The target is a bacterial DUF6429 domain-containing protein: MNEIEELTMLLLYLTAWDEEGYFYDENDNLSKGAIKHSWKGYSFDALNSLTDKGYLYYSKNKSKSVSITKEGEELAKHLIEKYLKSENQQ

The starting binder is an antibody Fv: VH: QVQLVQSGAEVKKPGASVKVSCKASGYIFTERRMHWVRQAPGQGLEWIGEFNLQSFKPNYNEKFKSKATMTVDTSTNTAYMELSSLRSEDTAVYYCASPGGYYLVLSFAYWGQGTLVTVSS VL: DIQMTQSPSSLSASVGDRVTITCSASSSIYFVYWYQQKPGKAPKLLIYDTSKLVSGVPSRFSGSGSGTDYTFTISSLQPEDIATYYCQQYSDSTYTFGQGTKVEIK

Predicted starting complex, target first:
């Protein structure tokens, strides 16, 4: 992944909101709970690449937003450590 | 509940082609990728490629680009992999595999039973 | 492409022993997945996202690591743990397996 794709994933996560929806849990059972969504306000190339890589997926009921997969959330947490050095700079 | 059922074993001569099928059930077929993985006798696992059913595009391991062709039939929830110009080193068990829906997206959470393809003169 | 080097290629241990398998990536990665394969069977996913157990997997299995170095551990080897174990990664639109580690009981 290039830096533009990484920073895009990070921004998607930081600007995400929770919506109640149905998703497949860790046991692949259908569950109800919060799913992170973010606006498609970024480069199409970056959004498509992140979707192809399995970090985003389409919500069938939404044309202007994407859903963040669980692995997309975990990647974003690593990217916070990589790009946001808040604790070590005080 | 997720089940991947593959076509039966095949015996082929060098130079022939074979088409392996993988019928999926227990999830919405167009929501998950389908992977193909091979295992030669006594050897490890090799990823052949994936078909992204959202973008309707294959993504091949470079090693297999000239060997394998992956297609899908969404009307029957079936994925196919065709192997061309078979050689004896193509003898292997071929698996289809699928990730989880929201979790396990970059993994092989479900596997078919495997299809043995034997290439012998 | 990223290479995954598993070590050891095989091992033999006693019931109750702690078993450790390592996977080294040729460059930094984010996630590793671990599979168990018993003879004549398809692989089974045990651990996802480096350290998370699939539901129903016994707690004696664990995973850890970051960057290039990843570890799979069986805290107390049981007879039913005889299998070949594989690590797997995803990077740059490519899935890569380690070459496997065969675990046997002495």
């Amino acid at each position: 992944m290039n830096e533009i794709e990484e920073l895009t994933m990070l921004l998607l996560y930081l600007t995400a909101w929770d919506e109640e929806g149905y998703f497949y849990d860790e046991n692949d059972n259908l569950s109800k709970g919060a799913i992170k969504h973010s606006w498609k306000g970024y480069s199409f190339d970056a959004l498509n690449s992140l979707t192809d890589k399995g970090y985003l997926y389409y919500s069938k009921n939404k044309s202007k937003s994407v859903s963040i997969t669980k692995e997309g959330e975990e990647l974003a947490k690593h990217l916070i450590e990589k790009y946001l050095k808040s604790e070590n700079q005080q | 509940q997720v089940q991947l059922v593959q076509s039966g074993a095949e015996v082929k001569k060098p130079g022939a082609s074979v088409k392996v099928s993988c019928k999926a059930s227990g999830y919405i077929f167009t929501e998950r990728r389908m992977h193909w993985v091979r295992q030669a006798p006594g050897q490890g696992l090799e990823w052949i490629g994936e078909f992204n059913l959202q973008s309707f595009k294959p993504n091949y391991n470079e090693k297999f680009k000239s060997k394998a062709t992956m297609t899908v039939d969404t009307s029957t929830n079936t994925a196919y992999m065709e192997l061309s110009s078979l050689r004896s080193e193509d003898t292997a068990v071929y698996y289809c595999a699928s990730p989880g829906g929201y979790y396990l997206v970059l993994s092989f959470a479900y596997w078919g039973q495997g299809t043995l393809v034997t290439v012998s003169s | 492409d990223i290479q995954m080097t598993q070590s050891p290629s095989s091992l033999s241990a006693s019931v109750g022993d702690r078993v450790t398998i390592t996977c080294s990536a040729s460059s930094s990665i984010y996630f590793v997945y671990w599979y168990q394969q018993k003879p004549g069977k398809a692989p089974k996913l045990l651990i996802y996202d480096t350290s998370k157990l699939v539901s129903g997997v016994p707690s004696r299995f664990s995973g850890s690591g970051s960057g290039t170095d990843y570890t799979f551990t069986i805290s107390s080897l049981q007879p039913e743990d005889i299998a070949t174990y594989y690590c797997q990664q995803y990077s740059d639109s490519t899935y890569t397996f380690g070459q496997g580690t065969k675990v046997e009981i002495k």

H: and L: mark the binder's heavy and light chains, and unprefixed residues belong to the target. Numbering runs sequentially along each chain. All structures and binding changes here are computed, and none has been confirmed by measurement.

In the starting model, CDR-H3 lies against target residues Phe23 to Asp28 and the start of the helix carrying Lys70 and Glu71. The light chain follows that helix along Glu74, Leu75 and His78, while CDR-H1 reaches Asp28 and Asp52. Each mutant is compared with its parent, the best design so far, and mutations carry forward only where I say so.

For binding to the target, H:Leu106Arg is predicted to be harmful. This CDR-H3 leucine rests against Tyr55 and Glu71, with a backbone hydrogen bond to Glu71. Arginine trades those contacts for packing on Lys53 and hydrogen bonds to the Asp52 and Lys53 backbone, apparently a poor exchange. H:Arg33 also loses its bond to Thr51.

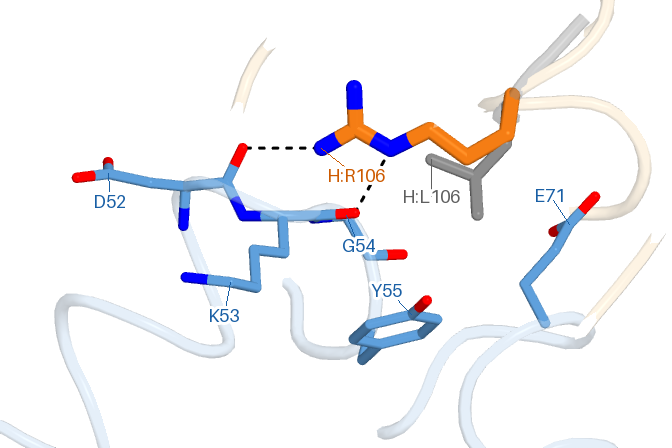
H:Leu106Arg, with the old side chain gray, the new one orange, and target residues including Lys53, Tyr55 and Glu71 blue. These views use one predicted model apiece and draw its polar contacts as dashes; only those that persist from model to model count as bonds in the text.

If L:Tyr30Val is introduced, binding is expected to weaken. The CDR-L1 tyrosine hydrogen-bonds to Glu6 and lies against Leu75 and His78. The mutant cannot be placed reliably, but valine lacks both the reach and the hydroxyl for that job.

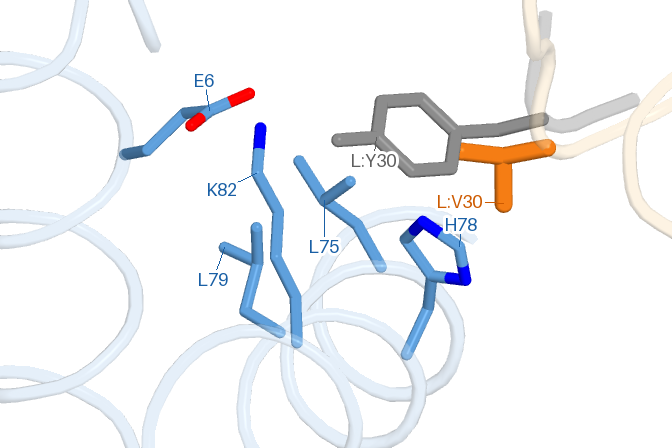
L:Tyr30Val near Glu6, Leu75 and His78.

Against the target, the H:Arg32His/H:Leu106Arg form is predicted to perform far worse than the parent. Its binding geometry is uncertain. Shorter and mostly neutral, histidine probably gives up the CDR-H1 salt bridge to Asp28, adding to the cost of H:Leu106Arg.

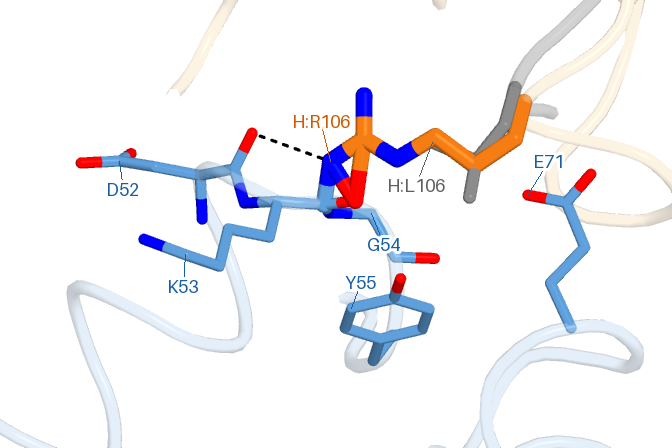
H:Leu106Arg near Asp52, Lys53, Tyr55 and Glu71.

The thing to know about H:Leu106Trp is that it greatly weakens the modelled interaction. There is no dependable structure to inspect, though the rigid indole may be too bulky for the leucine's place beside Tyr55 and Glu71.

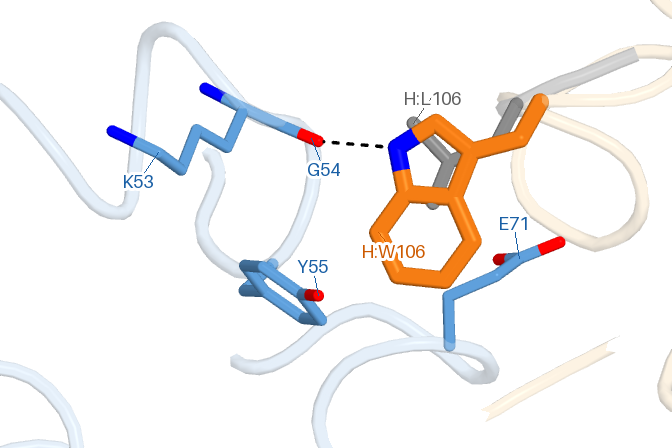
H:Leu106Trp beside Lys53, Tyr55 and Glu71.

H:Arg33Tyr/H:Tyr110Thr is very unfavorable for predicted binding. In the parent, H:Arg33 of CDR-H1 bonds to the Thr51 and Asp52 backbone, and H:Tyr110 of CDR-H3 bonds to Asp28. Tyrosine cannot match arginine's spread of donors, and threonine has little reach. Either could be responsible, and the new contacts are unresolved.

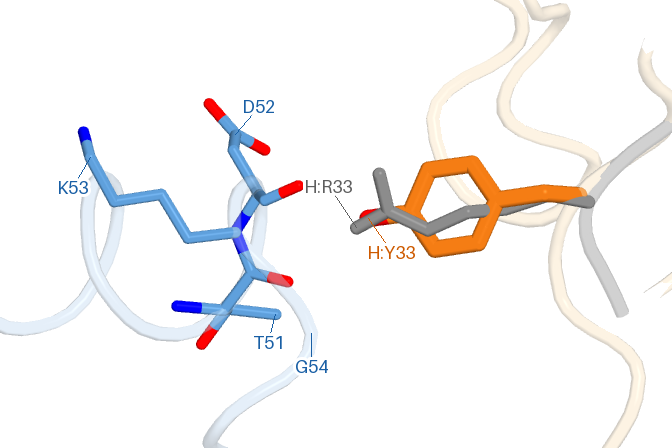
H:Arg33Tyr, overlaid on the parent's pose, near Thr51 and Asp52.

Let's talk about H:Gly101Phe/H:Leu106Arg. It helps predicted binding and becomes the parent. In CDR-H3, the glycine offers only a backbone bond to Asp28, whereas phenylalanine packs against Tyr24 and Tyr57. The arginine bonds to the Lys53 backbone and this time keeps the leucine's Glu71 contacts. Since the arginine alone is a setback, phenylalanine makes the difference, plausibly by covering aromatic surface. Whether it needs the arginine is untested.

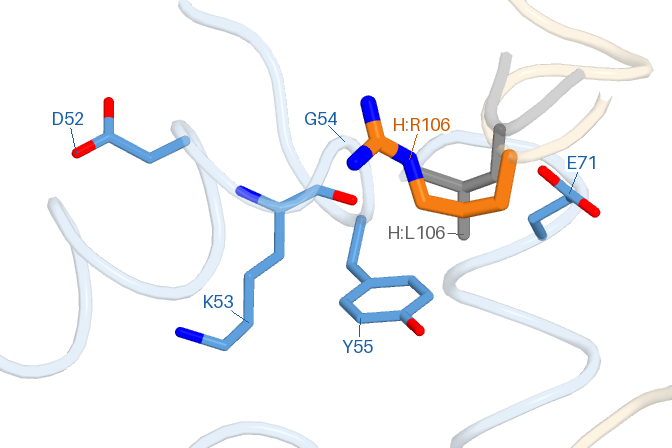
H:Leu106Arg among Lys53, Gly54, Tyr55 and Glu71.

For binding, H:Arg32Tyr/L:Tyr90Phe is computed to be very harmful. The first mutation removes the charge paired with Asp28, and the second takes the hydroxyl off a CDR-L3 ring lying against Lys53. I suspect the salt bridge, but no trustworthy pose emerges and the effects cannot be separated.

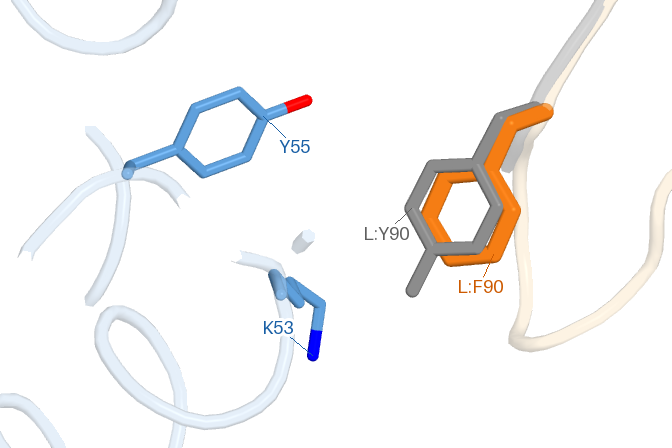
L:Tyr90Phe, overlaid on the parent's pose, beside Lys53 and Tyr55.

If H:Tyr103Glu/L:Asp49Lys goes in, binding is predicted to weaken sharply. The CDR-H3 tyrosine covers Phe23, Asp25, Glu26 and Lys70, so glutamate removes a ring and brings negative charge toward acidic residues. In CDR-L2, lysine might ease the repulsion between L:Asp49 and Glu71, but any such benefit is outweighed. The mutant's placement is too uncertain to check either idea.

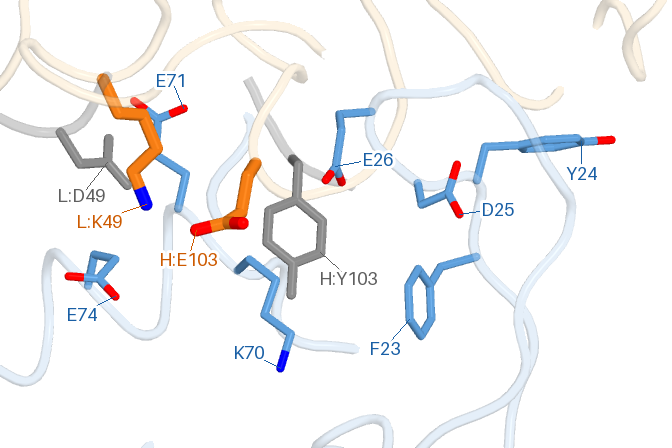
H:Tyr103Glu/L:Asp49Lys with Asp25, Glu26, Lys70 and Glu71.

The H:Tyr103Lys/H:Val105Leu form is also expected to perform far worse than the parent, again without a reliable structure. Lysine could suit Asp25 and Glu26, but it sacrifices the ring and may repel Lys70. Further along CDR-H3, leucine may crowd the spot where valine touches Gly54 and bonds through its backbone to Glu71.

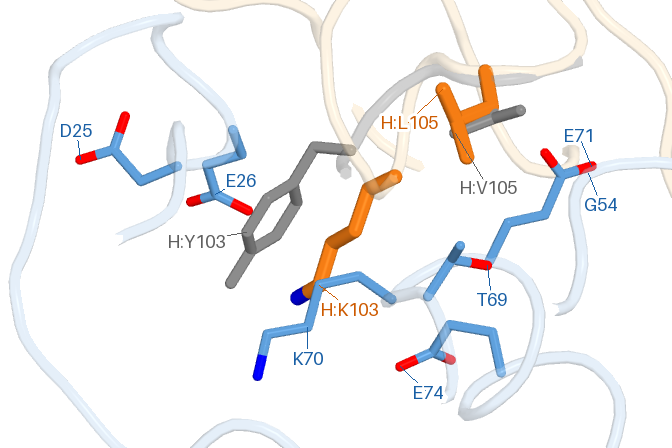
H:Tyr103Lys/H:Val105Leu with Asp25, Glu26, Gly54, Lys70 and Glu71.

The thing to know about H:Tyr110Phe/L:Tyr30Thr is that it severely weakens the predicted interaction. Phenylalanine lacks the hydroxyl that bonds to Asp28, and threonine is probably too short to span Glu6, Leu75 and His78. With the complex poorly defined, I cannot divide the blame.

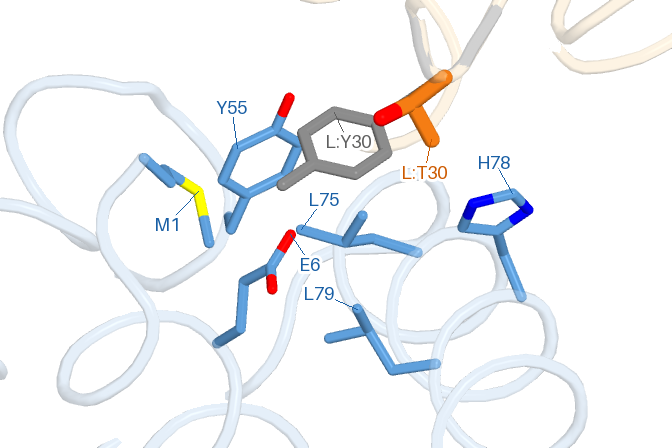
L:Tyr30Thr, overlaid on the parent's pose, near Glu6, Leu75 and His78.

H:Tyr102Phe is unfavorable for modelled binding. This CDR-H3 ring still sits against Phe23, Tyr57 and Thr69, and the backbone bond to Lys70 survives. It swaps packing on Lys70 for Ile35 and loses the hydrogen bond to Glu73. Only the hydroxyl is removed, so that bond is the likeliest explanation.

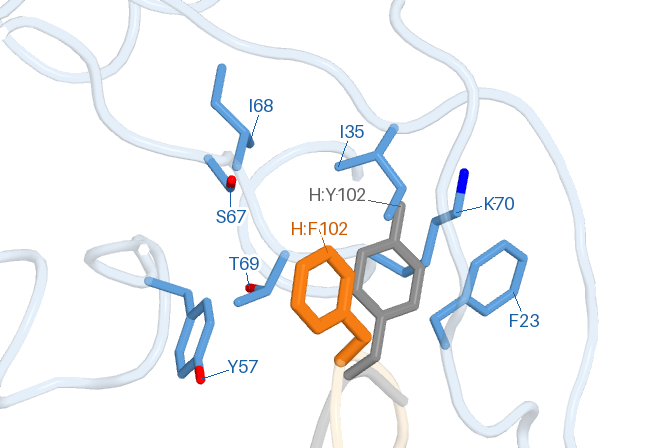
H:Tyr102Phe among Phe23, Ile35, Tyr57, Thr69 and Lys70.

Now take L:Phe31Pro. It badly hurts predicted binding. The phenylalanine lies on Glu74 and Leu75. Proline presumably forfeits that packing and may distort CDR-L1, although its own contacts cannot be read with confidence.

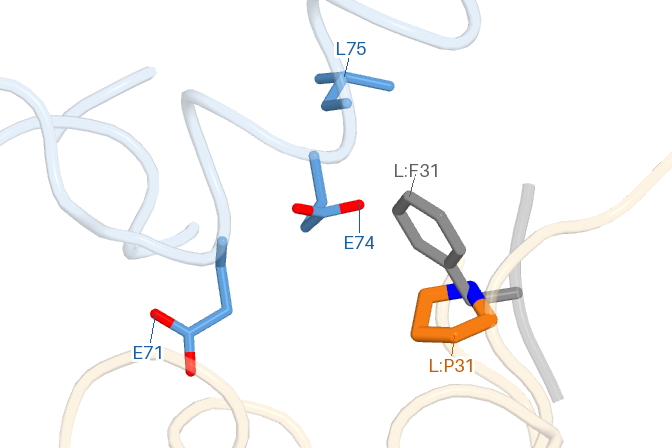
L:Phe31Pro beside Glu71, Glu74 and Leu75.

For binding, H:Gly100Arg is predicted to be beneficial, and it carries forward. This CDR-H3 glycine has no consistent partner on the target. Arginine reaches the Glu26 backbone with a hydrogen bond and lies against Asp28, and its positive charge probably suits this acidic stretch. On the light chain, L:Tyr30 gains a bond to Lys82 and L:Phe31 regains contact with His78.

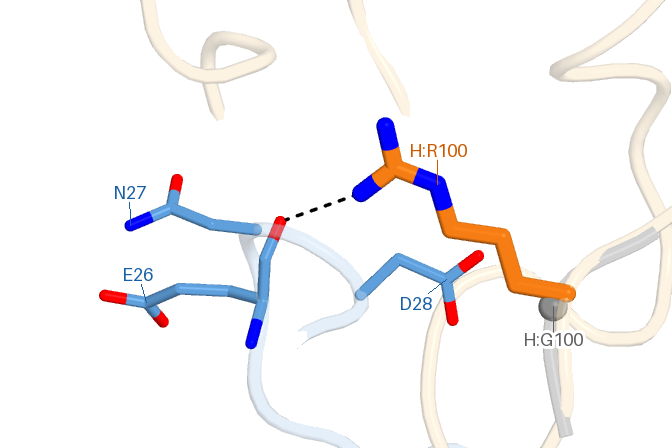
H:Gly100Arg beside Glu26, Asn27 and Asp28.

If H:Ser55Met is introduced, binding is expected to stay about the same. The CDR-H2 serine makes no lasting contact, while methionine reaches Asp52. That extra touch seems too little to matter, and the parent stays.

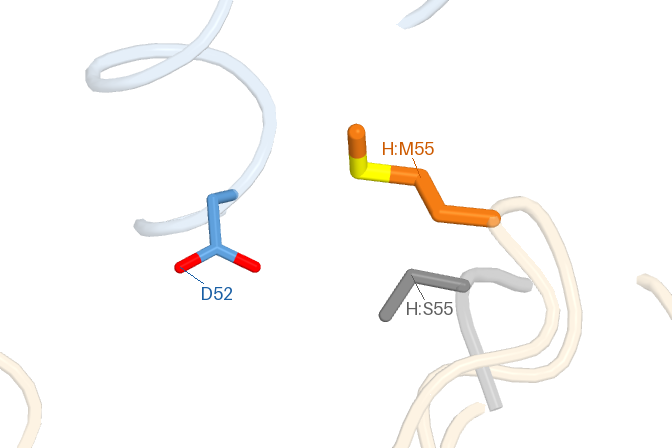
H:Ser55Met near Asp52.

The H:Val105Asn form is predicted to perform far worse than the parent. Asparagine keeps the valine's contacts, adds a bond to the Gly54 backbone and leans on Glu71. However, L:Tyr33 loses its bond to Glu71, and the light chain's Lys82 and His78 contacts gained with H:Gly100Arg disappear. Burying a polar amide here may cost more than its new bond repays.

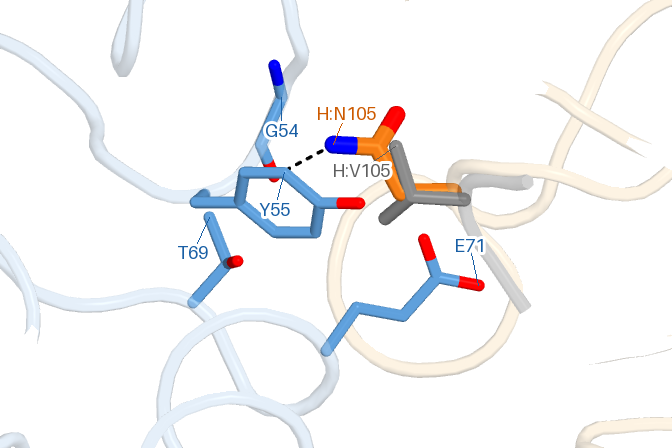
H:Val105Asn among Gly54, Tyr55, Thr69 and Glu71.

The thing to know about H:Tyr103Trp/L:Asp92Gly is that it greatly weakens the computed interaction. Tryptophan gains a bond to the Tyr24 backbone but leaves Phe23, and glycine drops the CDR-L3 bond to the Met1 backbone. The same light-chain contacts with Lys82 and His78 go too. A bulkier ring, a looser loop or both could be at fault.

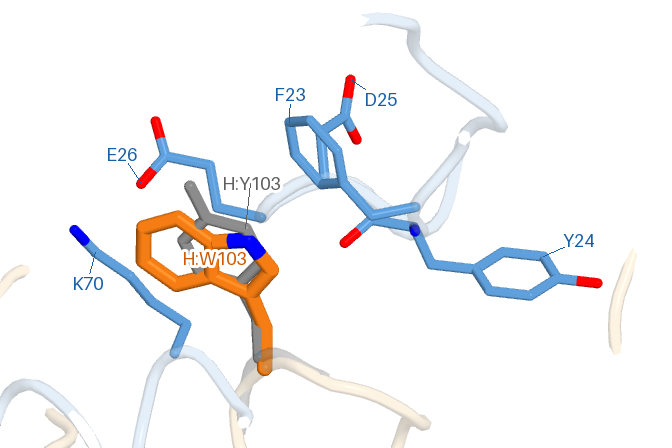
H:Tyr103Trp with Phe23, Tyr24, Asp25, Glu26 and Lys70.

H:Arg32Gly/H:Tyr103Phe is strongly unfavorable for predicted binding. Glycine abolishes the Asp28 salt bridge, while phenylalanine keeps Phe23 and Lys70 but lets go of Asp25 and Glu26. H:Arg100 shifts from Asp28 toward those two acids, and H:Phe101 and H:Tyr102 each lose some packing. The pair seems to unsettle much of CDR-H3.

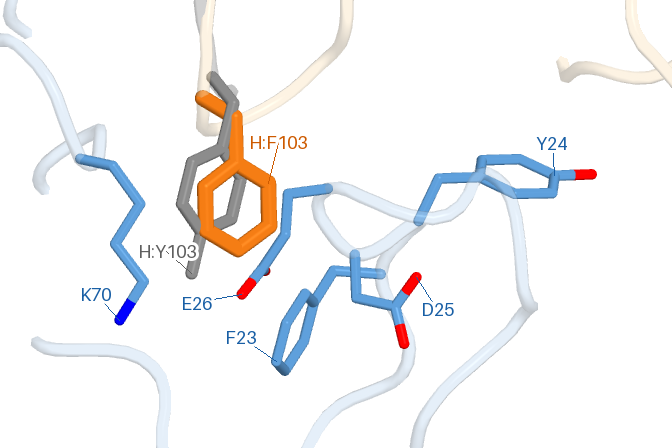
H:Tyr103Phe with Phe23, Asp25, Glu26 and Lys70.

Let's talk about H:Ser55Met/H:Pro58Leu. It helps predicted binding and becomes the parent. Neither original residue holds the target, nor does the leucine, but methionine now lies across Asn48, Thr51 and Asp52. H:Lys57 and H:Asn59 gain contacts with Asp52, although the like-charged H:Glu50 also comes close to it. Since methionine alone is neutral, replacing the proline probably lets CDR-H2 settle against this helix.

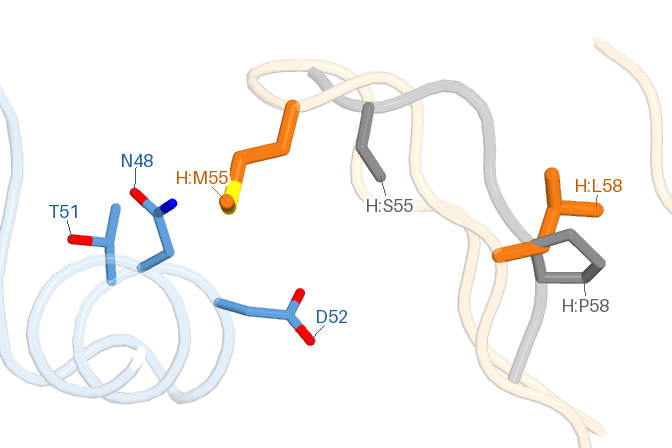
H:Ser55Met/H:Pro58Leu with Asn48, Thr51 and Asp52.

The best design overall is H:Ser55Met/H:Pro58Leu/H:Gly100Arg/H:Gly101Phe/H:Leu106Arg. It has a confidently modelled interface and is predicted to bind far better than the start.

Its sequence is: VH: QVQLVQSGAEVKKPGASVKVSCKASGYIFTERRMHWVRQAPGQGLEWIGEFNLQMFKLNYNEKFKSKATMTVDTSTNTAYMELSSLRSEDTAVYYCASPRFYYLVRSFAYWGQGTLVTVSS VL: DIQMTQSPSSLSASVGDRVTITCSASSSIYFVYWYQQKPGKAPKLLIYDTSKLVSGVPSRFSGSGSGTDYTFTISSLQPEDIATYYCQQYSDSTYTFGQGTKVEIK

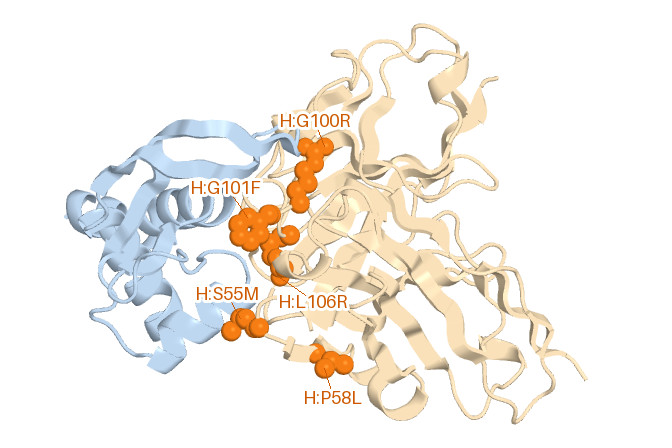
The final complex, with the target pale blue, the binder pale orange and the mutated side chains as orange spheres.

For this target, the predictions favor an aromatic CDR-H3 core: H:Phe101 against Tyr24 and Tyr57, H:Tyr102 with its hydroxyl on Glu73, and H:Tyr103 across Asp25, Glu26 and Lys70. Around it they favor positive charges and hydrogen-bond donors facing the acids, with H:Arg32, H:Arg100 and H:Tyr110 at Asp28, and H:Arg33 and CDR-H2 at Asp52. They also favor H:Met55 together with H:Leu58, a small nonpolar H:Val105, and the rings of L:Tyr30 and L:Phe31 along Leu75 and His78.

The models argue against tryptophan at H:106, arginine there without H:Phe101, asparagine at H:105, and small replacements for the CDR-L1 rings. I would also leave H:Arg32, H:Arg33, H:Tyr103 and H:Tyr110 alone, though the evidence for those comes only from double mutants.